Mutating a minibinder against a DjlA domain protein

The starting design is a 67-residue minibinder that lays its first helix along the target, with support from its second. The target is a co-chaperone DjlA N-terminal domain-containing protein from Verrucomicrobiaceae, possibly represented here by a single domain.

Target sequence: MTQESRQAIIELLLLSIYTDDHLSLAEDAVLNQAIETLNWESEEPREEFLSQTFALVRETHPDTAKTQEFFVSRAQAIKAEGCQGEALTWLTKVLGSDGFSATETYVLRKLENIWYPG

Starting design: NKRLREKYYKLIYYIQMYEHNVEYYSRKAGSPNVLYFPSEERKQEFLDFLEVMLDFIEEFKEEIKAQ

Here is the predicted structure of the unmutated complex.
């Protein structure tokens, strides 16, 4: 798995959390566990990446077209590298950390349609 | 100092979490000046998060003093 795919997975996790609900300590803990497990390979501190991604997601969220582009582009990049299984595992873990909502279920269904069409 | 840089970005991230959660609970209230917690559990989660931030700020402050 490339660093690009690792970053895309974390970006989707944070986008999914941001668009659905509050960000809990439990969800933050799973985000950090994902970074540890994905063999993160960056000279940049992971904390800097997380804060920059949070800022990007916050800026993107009010614009529906930008949010869809953000969502689809990262999902497609993950699929292109064959990492959708791991991404789905982490998304399920993060979004389920304090219970699944209808919005979280919808996000997971959208991603399943991109990654496993038909 | 690499450790201080990491803590600086961690603080920024906690502030971002705080801002997001305040916006979420004020949107639930329908007002930017009022927080609505739908349950005691959600209120307690927010208070617990504030304690994590306070502990981290104290730790960061002590590391700055030790410079």
């Amino acid at each position: 798995m490339t660093q690009e795919s690792r970053q895309a997975i974390i970006e989707l996790l944070l986008l999914s959390i941001y668009t659905d609900d509050h960000l809990s300590l439990a969800e933050d803990a799973v985000l950090n566990q994902a970074i540890e497990t994905l063999n993160w390979e960056s000279e940049e501190p992971r904390e800097e990446f997380l804060s920059q991604t949070f800022a990007l997601v916050r800026e993107t969220h009010p614009d529906t077209a930008k949010t869809q582009e953000f969502f689809v582009s990262r999902a497609q990049a993950i699929k292109a590298e064959g990492c959708q299984g791991e991404a789905l595992t982490w998304l399920t873990k993060v979004l389920g950390s304090d219970g699944f909502s209808a919005t979280e279920t919808y996000v997971l269904r959208k991603l399943e349609n991109i990654w496993y069409p038909g | 100092n690499k450790r201080l840089r990491e803590k600086y970005y961690k603080l920024i991230y906690y502030i971002q979490m705080y801002e997001h959660n305040v916006e979420y609970y004020s949107r639930k209230a329908g007002s930017p000046n009022v927080l609505y917690f739908p349950s005691e559990e959600r209120k307690q989660e927010f208070l617990d998060f504030l304690e994590v931030m306070l502990d981290f700020i104290e730790e960061f402050k002590e590391e700055i003093k030790a410079q």

Early in helix 1, binder R5, E6, Y9 and K10 face target P45, E47 and E48. Midway, binder Y13, Q16 and M17 cover a surface that includes target D28, L50, S51 and F54. Further along, binder H20, N21 and Y24 meet the target loop around D21, H22 and L23. Helix 2 reaches this loop and target L25.

All structures and binding outcomes here come from computation, not measurement. Each candidate is compared with the template, the best design so far, which is initially the starting design. Residues belong to the binder unless marked as the target's.

1. Should K10R+N21W be avoided? K10 rests against target E47, while N21 touches target H22 and hydrogen-bonds to the backbone of target L23. Prediction: Yes, binding drops. R10 forms a salt bridge with target D28 and a hydrogen bond to target N32. W21 keeps the contact but loses the backbone bond, and R42 and E45 lose their hydrogen bonds to target H22. The losses at the loop may outweigh the arginine's gains.

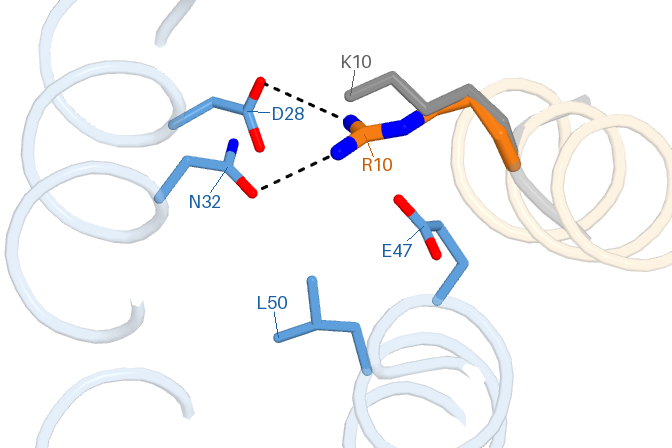
K10R beside target D28, N32, E47 and L50, with the old side chain gray, the new one orange and target residues blue. Each close-up shows one of several predicted models, with close polar atoms joined by dashes; the text counts only contacts that most of the models share.

2. Would E6L+Y25R make the binder better? E6 lies against target P45, and Y25 grazes target H22. Prediction: Probably not; it looks much worse. The binder cannot be placed reliably on the target, and the modest contacts of the original residues do not explain why.

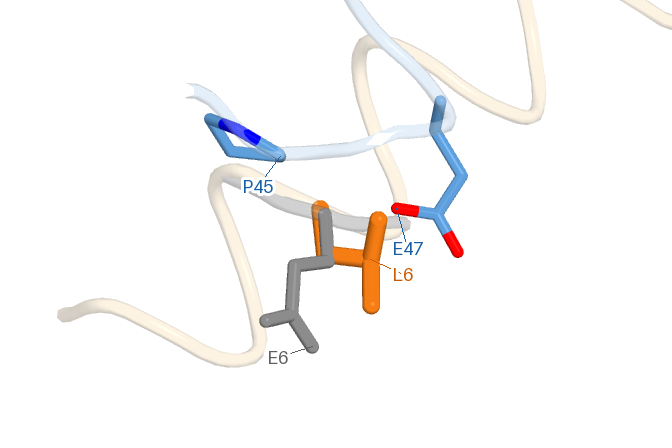
E6L, laid onto the template's pose, with target P45 and E47.

3. What's the binding outcome of Y9F+H20F? Y9 touches target E47 and E48, hydrogen-bonding to the latter. H20 sits among target Y18, H22 and F54 and bonds to the backbone of target D21. Prediction: A reduction. Both phenylalanines keep the packing, and F20 extends it to target I17, D21 and L23, but both hydrogen bonds vanish. Extra nonpolar contact seems a poor exchange for them.

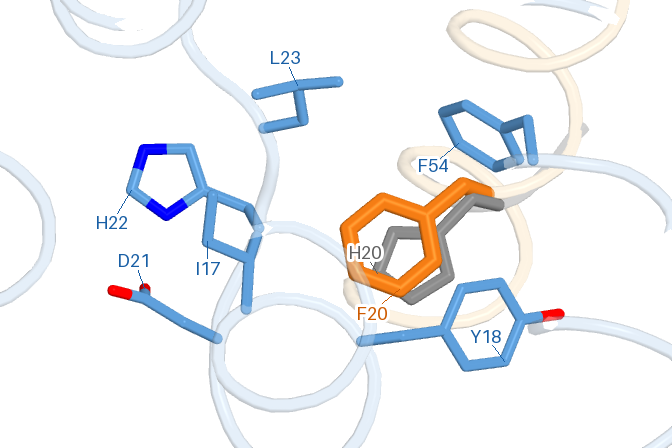
H20F with target I17, Y18, D21, H22, L23 and F54.

4. Suppose R42E+F56H were present. Would this become a poorer binder? In helix 2, R42 makes a salt bridge with target D21 and a hydrogen bond to target H22, while F56 has no lasting target contact. Prediction: No, a much better one. E42 retains only packing against target H22, and H56 stays clear of the target. Elsewhere, K10 bonds to target N32, Y14 bonds to target D28 and Y13 reaches target L31, although H20 leaves target F54 and V52 leaves target L25. Helix 1 may be better seated, but neither mutation can be credited alone. This candidate becomes the template.

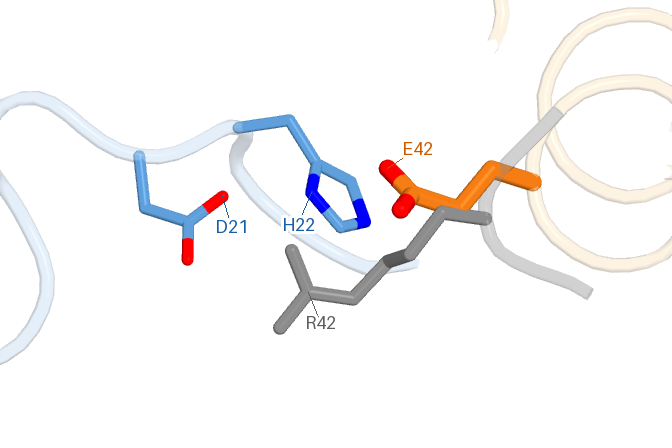
R42E with target D21 and H22.

5. Should Y14E+M17I be avoided? Midway along helix 1, Y14 hydrogen-bonds to target D28 and N32, and M17 lies across target L23, D28 and F54. Prediction: Yes, binding drops sharply. E14 finds no steady partner, and I17 reaches only target L23. Glutamate is probably repelled by the acidic target D28, while branched isoleucine lacks methionine's reach.

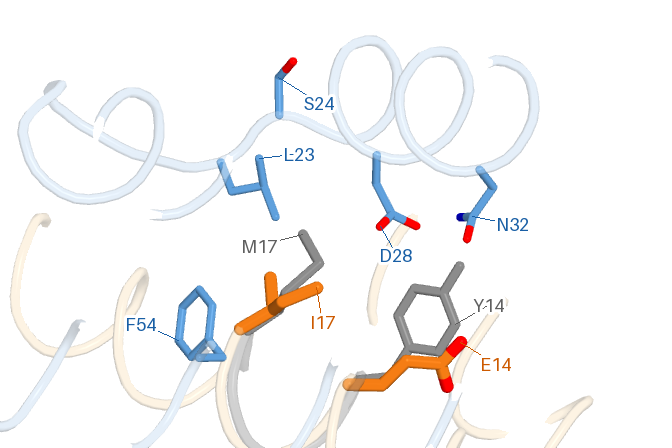
Y14E+M17I with target L23, S24, D28, N32 and F54.

6. Would Y13G+Y25L make the binder better? Y13 hydrogen-bonds to target D28 and nestles against target L31, L50 and F54. Y25 now rests on target H22. Prediction: Probably not; it looks far worse. No dependable bound arrangement emerges. Glycine removes a central ring and tends to destabilize helices, making it the likelier cause, though Y25L may contribute.

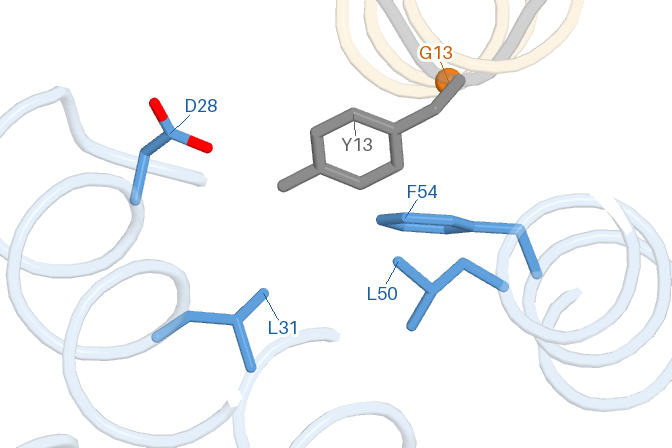
Y13G with target D28, L31, L50 and F54.

7. What's the binding outcome of Y9N+F49M? Y9 lies along target E47 and E48, and F49 in helix 2 covers target L25. Prediction: A large reduction. N9 still touches both glutamates, but M49 only skims target L23, S24 and L25. K10 and Y14 also lose their bonds to target N32. The two rings may supply broad surfaces that steady the helices.

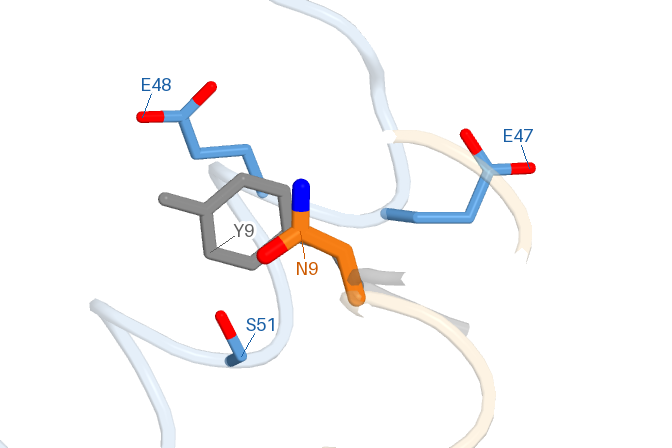
Y9N with target E47, E48 and S51.

8. Suppose I12W+H20A were present. Would this become a poorer binder? I12 just brushes target S51. H20 fits into the target loop, hydrogen-bonding to target Y18 and the backbone of target T19 and D21. Prediction: Yes, a much poorer one. Its position on the target becomes uncertain. Alanine cannot make histidine's side-chain bonds, and tryptophan may crowd the surface near target S51.

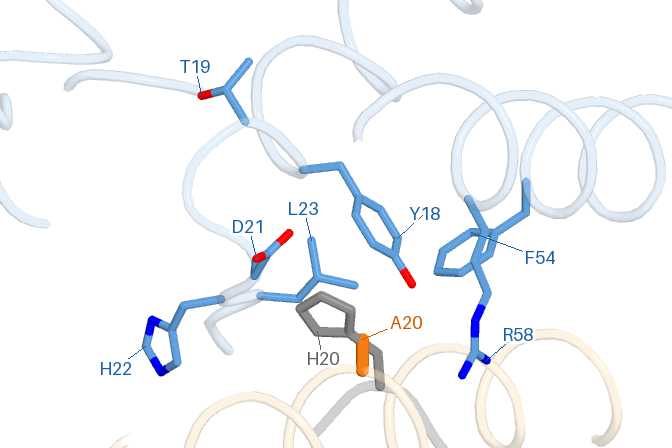
H20A with target Y18, T19, D21, H22, L23, F54 and R58.

9. Should Q16S+N21M be avoided? Q16 bonds to both the side chain and backbone of target S51 and leans on target F54. N21 bonds to the backbone of target L23. Prediction: Yes, binding falls steeply. There is no trustworthy complex to inspect, but losing both amides plausibly removes two anchors: serine is short, and methionine cannot donate a side-chain hydrogen bond.

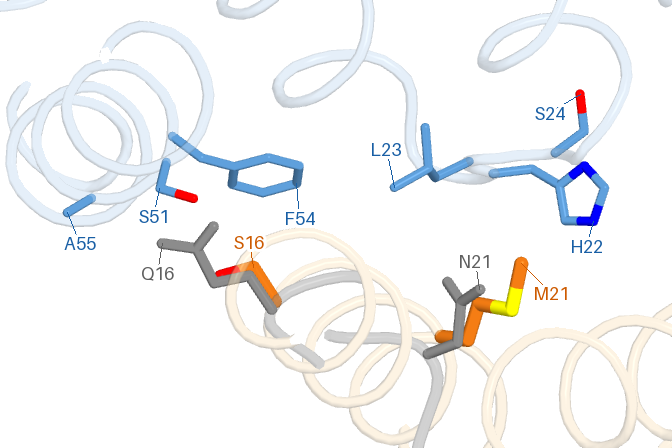
Q16S+N21M with target H22, L23, S24, S51, F54 and A55.

10. Would E42M+E45T make the binder better? In helix 2, E42 touches target H22, while E45 hydrogen-bonds to target H22 and the backbone of target L25. Prediction: Probably not; it looks much worse. The binding geometry is unresolved. Threonine may be too short to preserve the bonds of E45 and is less suited to a helix, though its effect cannot be separated from that of E42M.

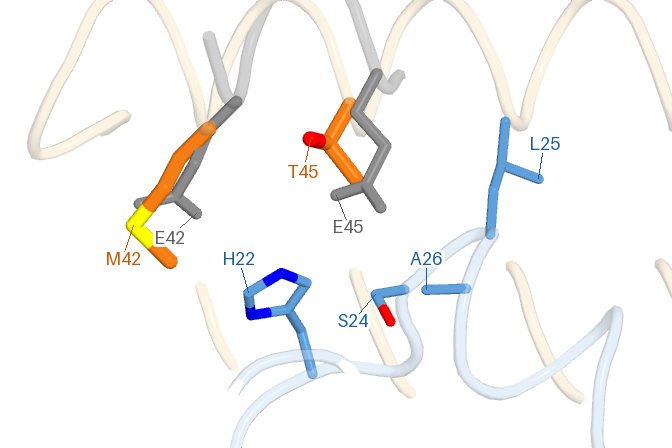
E42M+E45T with target H22, S24, L25 and A26.

11. What's the binding outcome of I12V+F49S? I12 has only a glancing contact with target S51, and F49 presses against target L25. Prediction: A reduction. V12 now rests on target S51 and S49 still meets target L25, but M17 leaves target D28 and F54, and H20 loses its bond to target Y18. Small, polar serine probably covers a leucine less well than phenylalanine does.

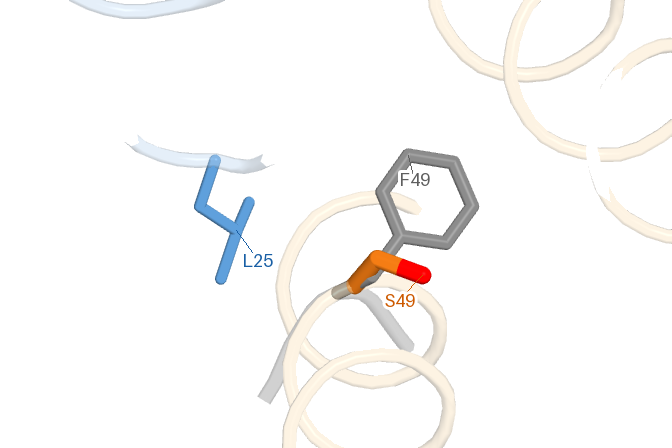
F49S with target L25.

12. Suppose K10L+Q16S were present. Would this become a poorer binder? K10 bonds to target N32 and touches target E47. Q16 bonds to target S51 and touches target F54. Prediction: Yes, a far poorer one. L10 and S16 still contact target E47 and F54 respectively, but their hydrogen bonds are gone, and Y13 loses packing against target D28 and L31. Both positions appear to benefit from long side chains with polar tips.

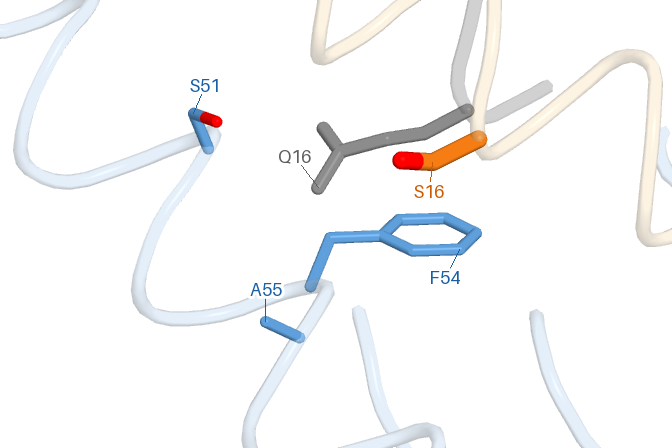
Q16S with target S51, F54 and A55.

13. Should Y9K+K10F be avoided? Y9 covers target E47 and E48, while K10 touches target E47 and bonds to target N32. Prediction: Yes, binding drops greatly. The binder has no well-defined placement. Lysine at position 9 might seem suited to two glutamates, but the ring and the charge apparently cannot trade places, perhaps partly because phenylalanine cannot hydrogen-bond to target N32.

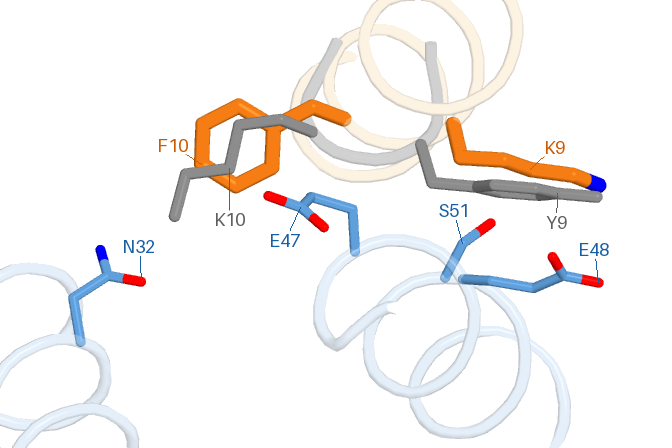
Y9K+K10F with target N32, E47, E48 and S51.

14. Would Y13F+E19M make the binder better? The Y13 hydroxyl bonds to target D28, and E19 forms a salt bridge with target R58. Prediction: Probably not; it looks far worse. F13 contacts target L14, L50 and F54, and its backbone bonds to target S51, but it leaves target D28 and L31. M19 hardly reaches target R58, and E6 and K10 lose contacts too. The hydroxyl may help align helix 1, although E19M could share the blame.

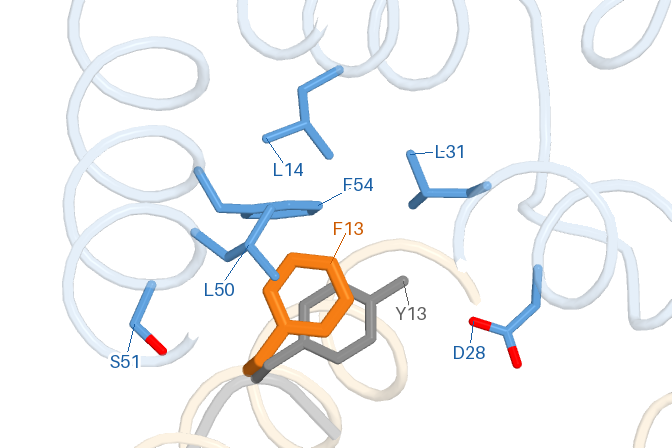
Y13F with target L14, D28, L31, L50, S51 and F54.

15. What's the binding outcome of Y13N+F49M? Y13 spans target D28, L31, L50 and F54, and F49 sits on target L25. Prediction: A large reduction. N13 hydrogen-bonds to target E47 and the backbone of target S51, but gives up target D28, L31 and F54. M49 stays on target L25, while K10 and Y14 lose their bonds to target N32. The new polar contacts seem unable to compensate for the missing rings.

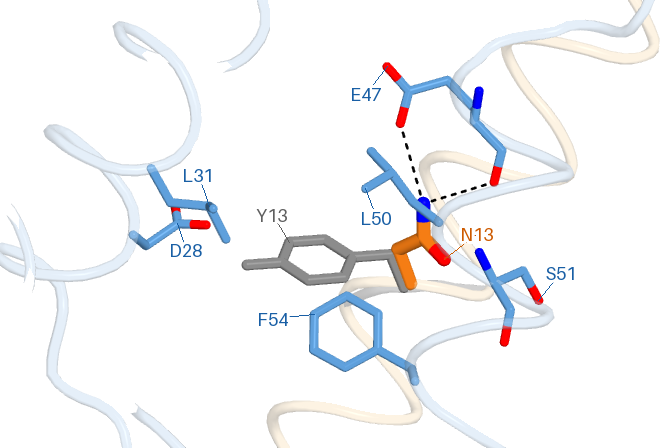
Y13N with target D28, L31, E47, L50, S51 and F54.

16. Suppose Y18F+Y24F were present. Would this become a poorer binder? Binder Y18 has no consistent target contact. Y24 lies against target D20, D21 and H22 and hydrogen-bonds to target D21. Prediction: Yes, a much poorer one. F18 remains out of contact, and F24 touches target D21 and H22 without the bond. H20 also loses its bond to target Y18. The Y24 hydroxyl probably helps secure the loop, though an indirect effect of Y18F is possible.

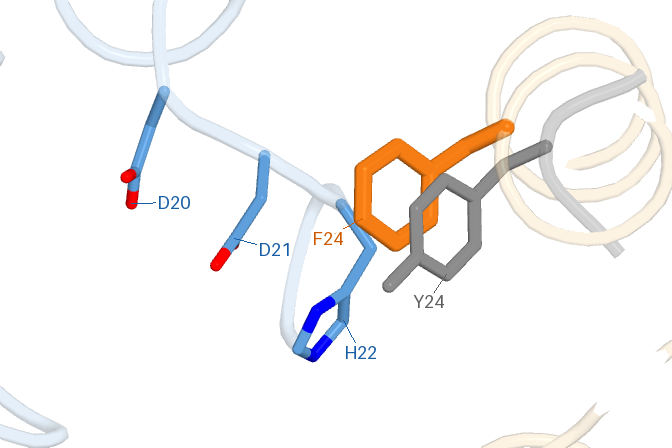
Y24F with target D20, D21 and H22.

17. Should E19Q+E42L be avoided? E19 pairs with the positive charge of target R58, and E42 rests against target H22. Prediction: No, it boosts binding. Q19 lies against target R58 without a salt bridge, and L42 only grazes target H22. M17 leaves target F54 and Y25 leaves target H22. These contacts do not explain the gain, but they suggest that neither negative charge is needed. This candidate becomes the template.

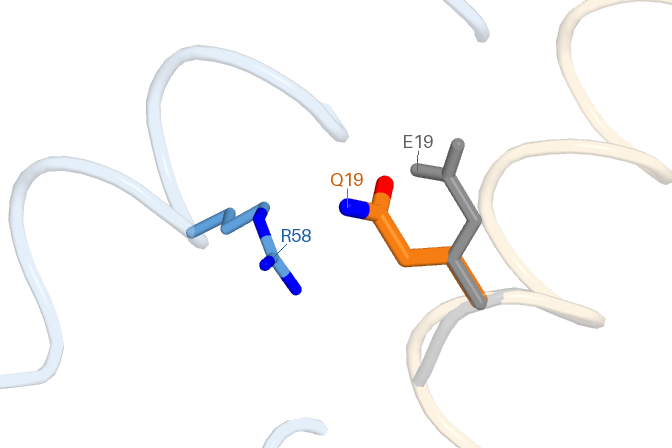
E19Q with target R58.

18. Would Y9K+M17R make the binder better? Y9 lies along target E47 and E48, and M17 contacts target L23 and D28. Prediction: Probably not; it looks much worse. No convincing docked arrangement appears. Despite the nearby acids, positive charges may not repay the loss of tyrosine's flat surface and of methionine's nonpolar fit beside target L23.

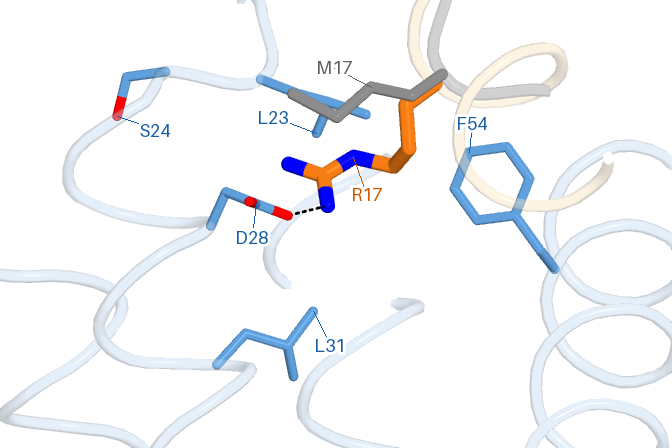
M17R with target L23, S24, D28, L31 and F54.

The best design overall is candidate 17, which differs from the start by E19Q+R42L+F56H. It is predicted to bind far better than the starting design, and its interface is modelled with confidence.

Final design: NKRLREKYYKLIYYIQMYQHNVEYYSRKAGSPNVLYFPSEELKQEFLDFLEVMLDHIEEFKEEIKAQ

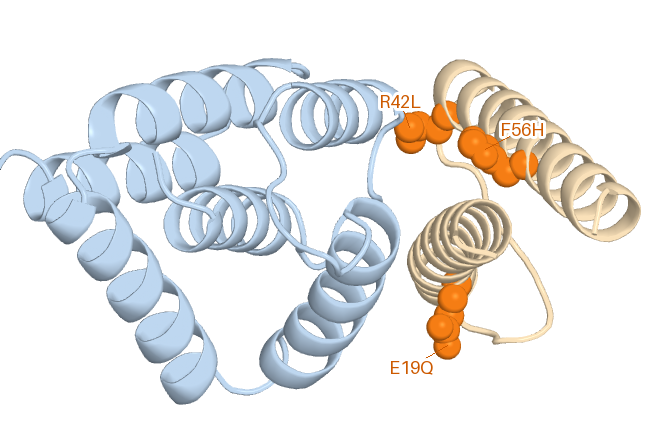
The whole final complex, with the target pale blue, the binder pale orange and the side chains of E19Q+R42L+F56H as orange spheres.

What does this target want from a binder? Because the mutations come in pairs, preferences at single positions are inferences. At the center, the predictions favor tyrosine at position 13, with its ring against target L31, L50 and F54 and its hydroxyl on target D28. Around it they favor tyrosine at 9, flexible and nonpolar methionine at 17, and side chains long enough to hydrogen-bond: K10 and Y14 toward target N32 and D28, and Q16 toward target S51.

At the target loop, the predictions favor the polar groups of H20, N21, Y24 and E45, several of which bond to the target backbone, with aromatic F49 covering target L25. At the edges, the final model keeps salt bridges from R5 to target E48 and from E23 to target R58, though no candidate tests them. Positions 19 and 42 can be uncharged, and histidine is accommodated at 56, away from the interface.

The predictions weigh against shrinking the interface rings, trading the central and loop hydrogen bonds for nonpolar bulk, placing an acid beside target D28, and adding positive charge merely because the target surface is acidic.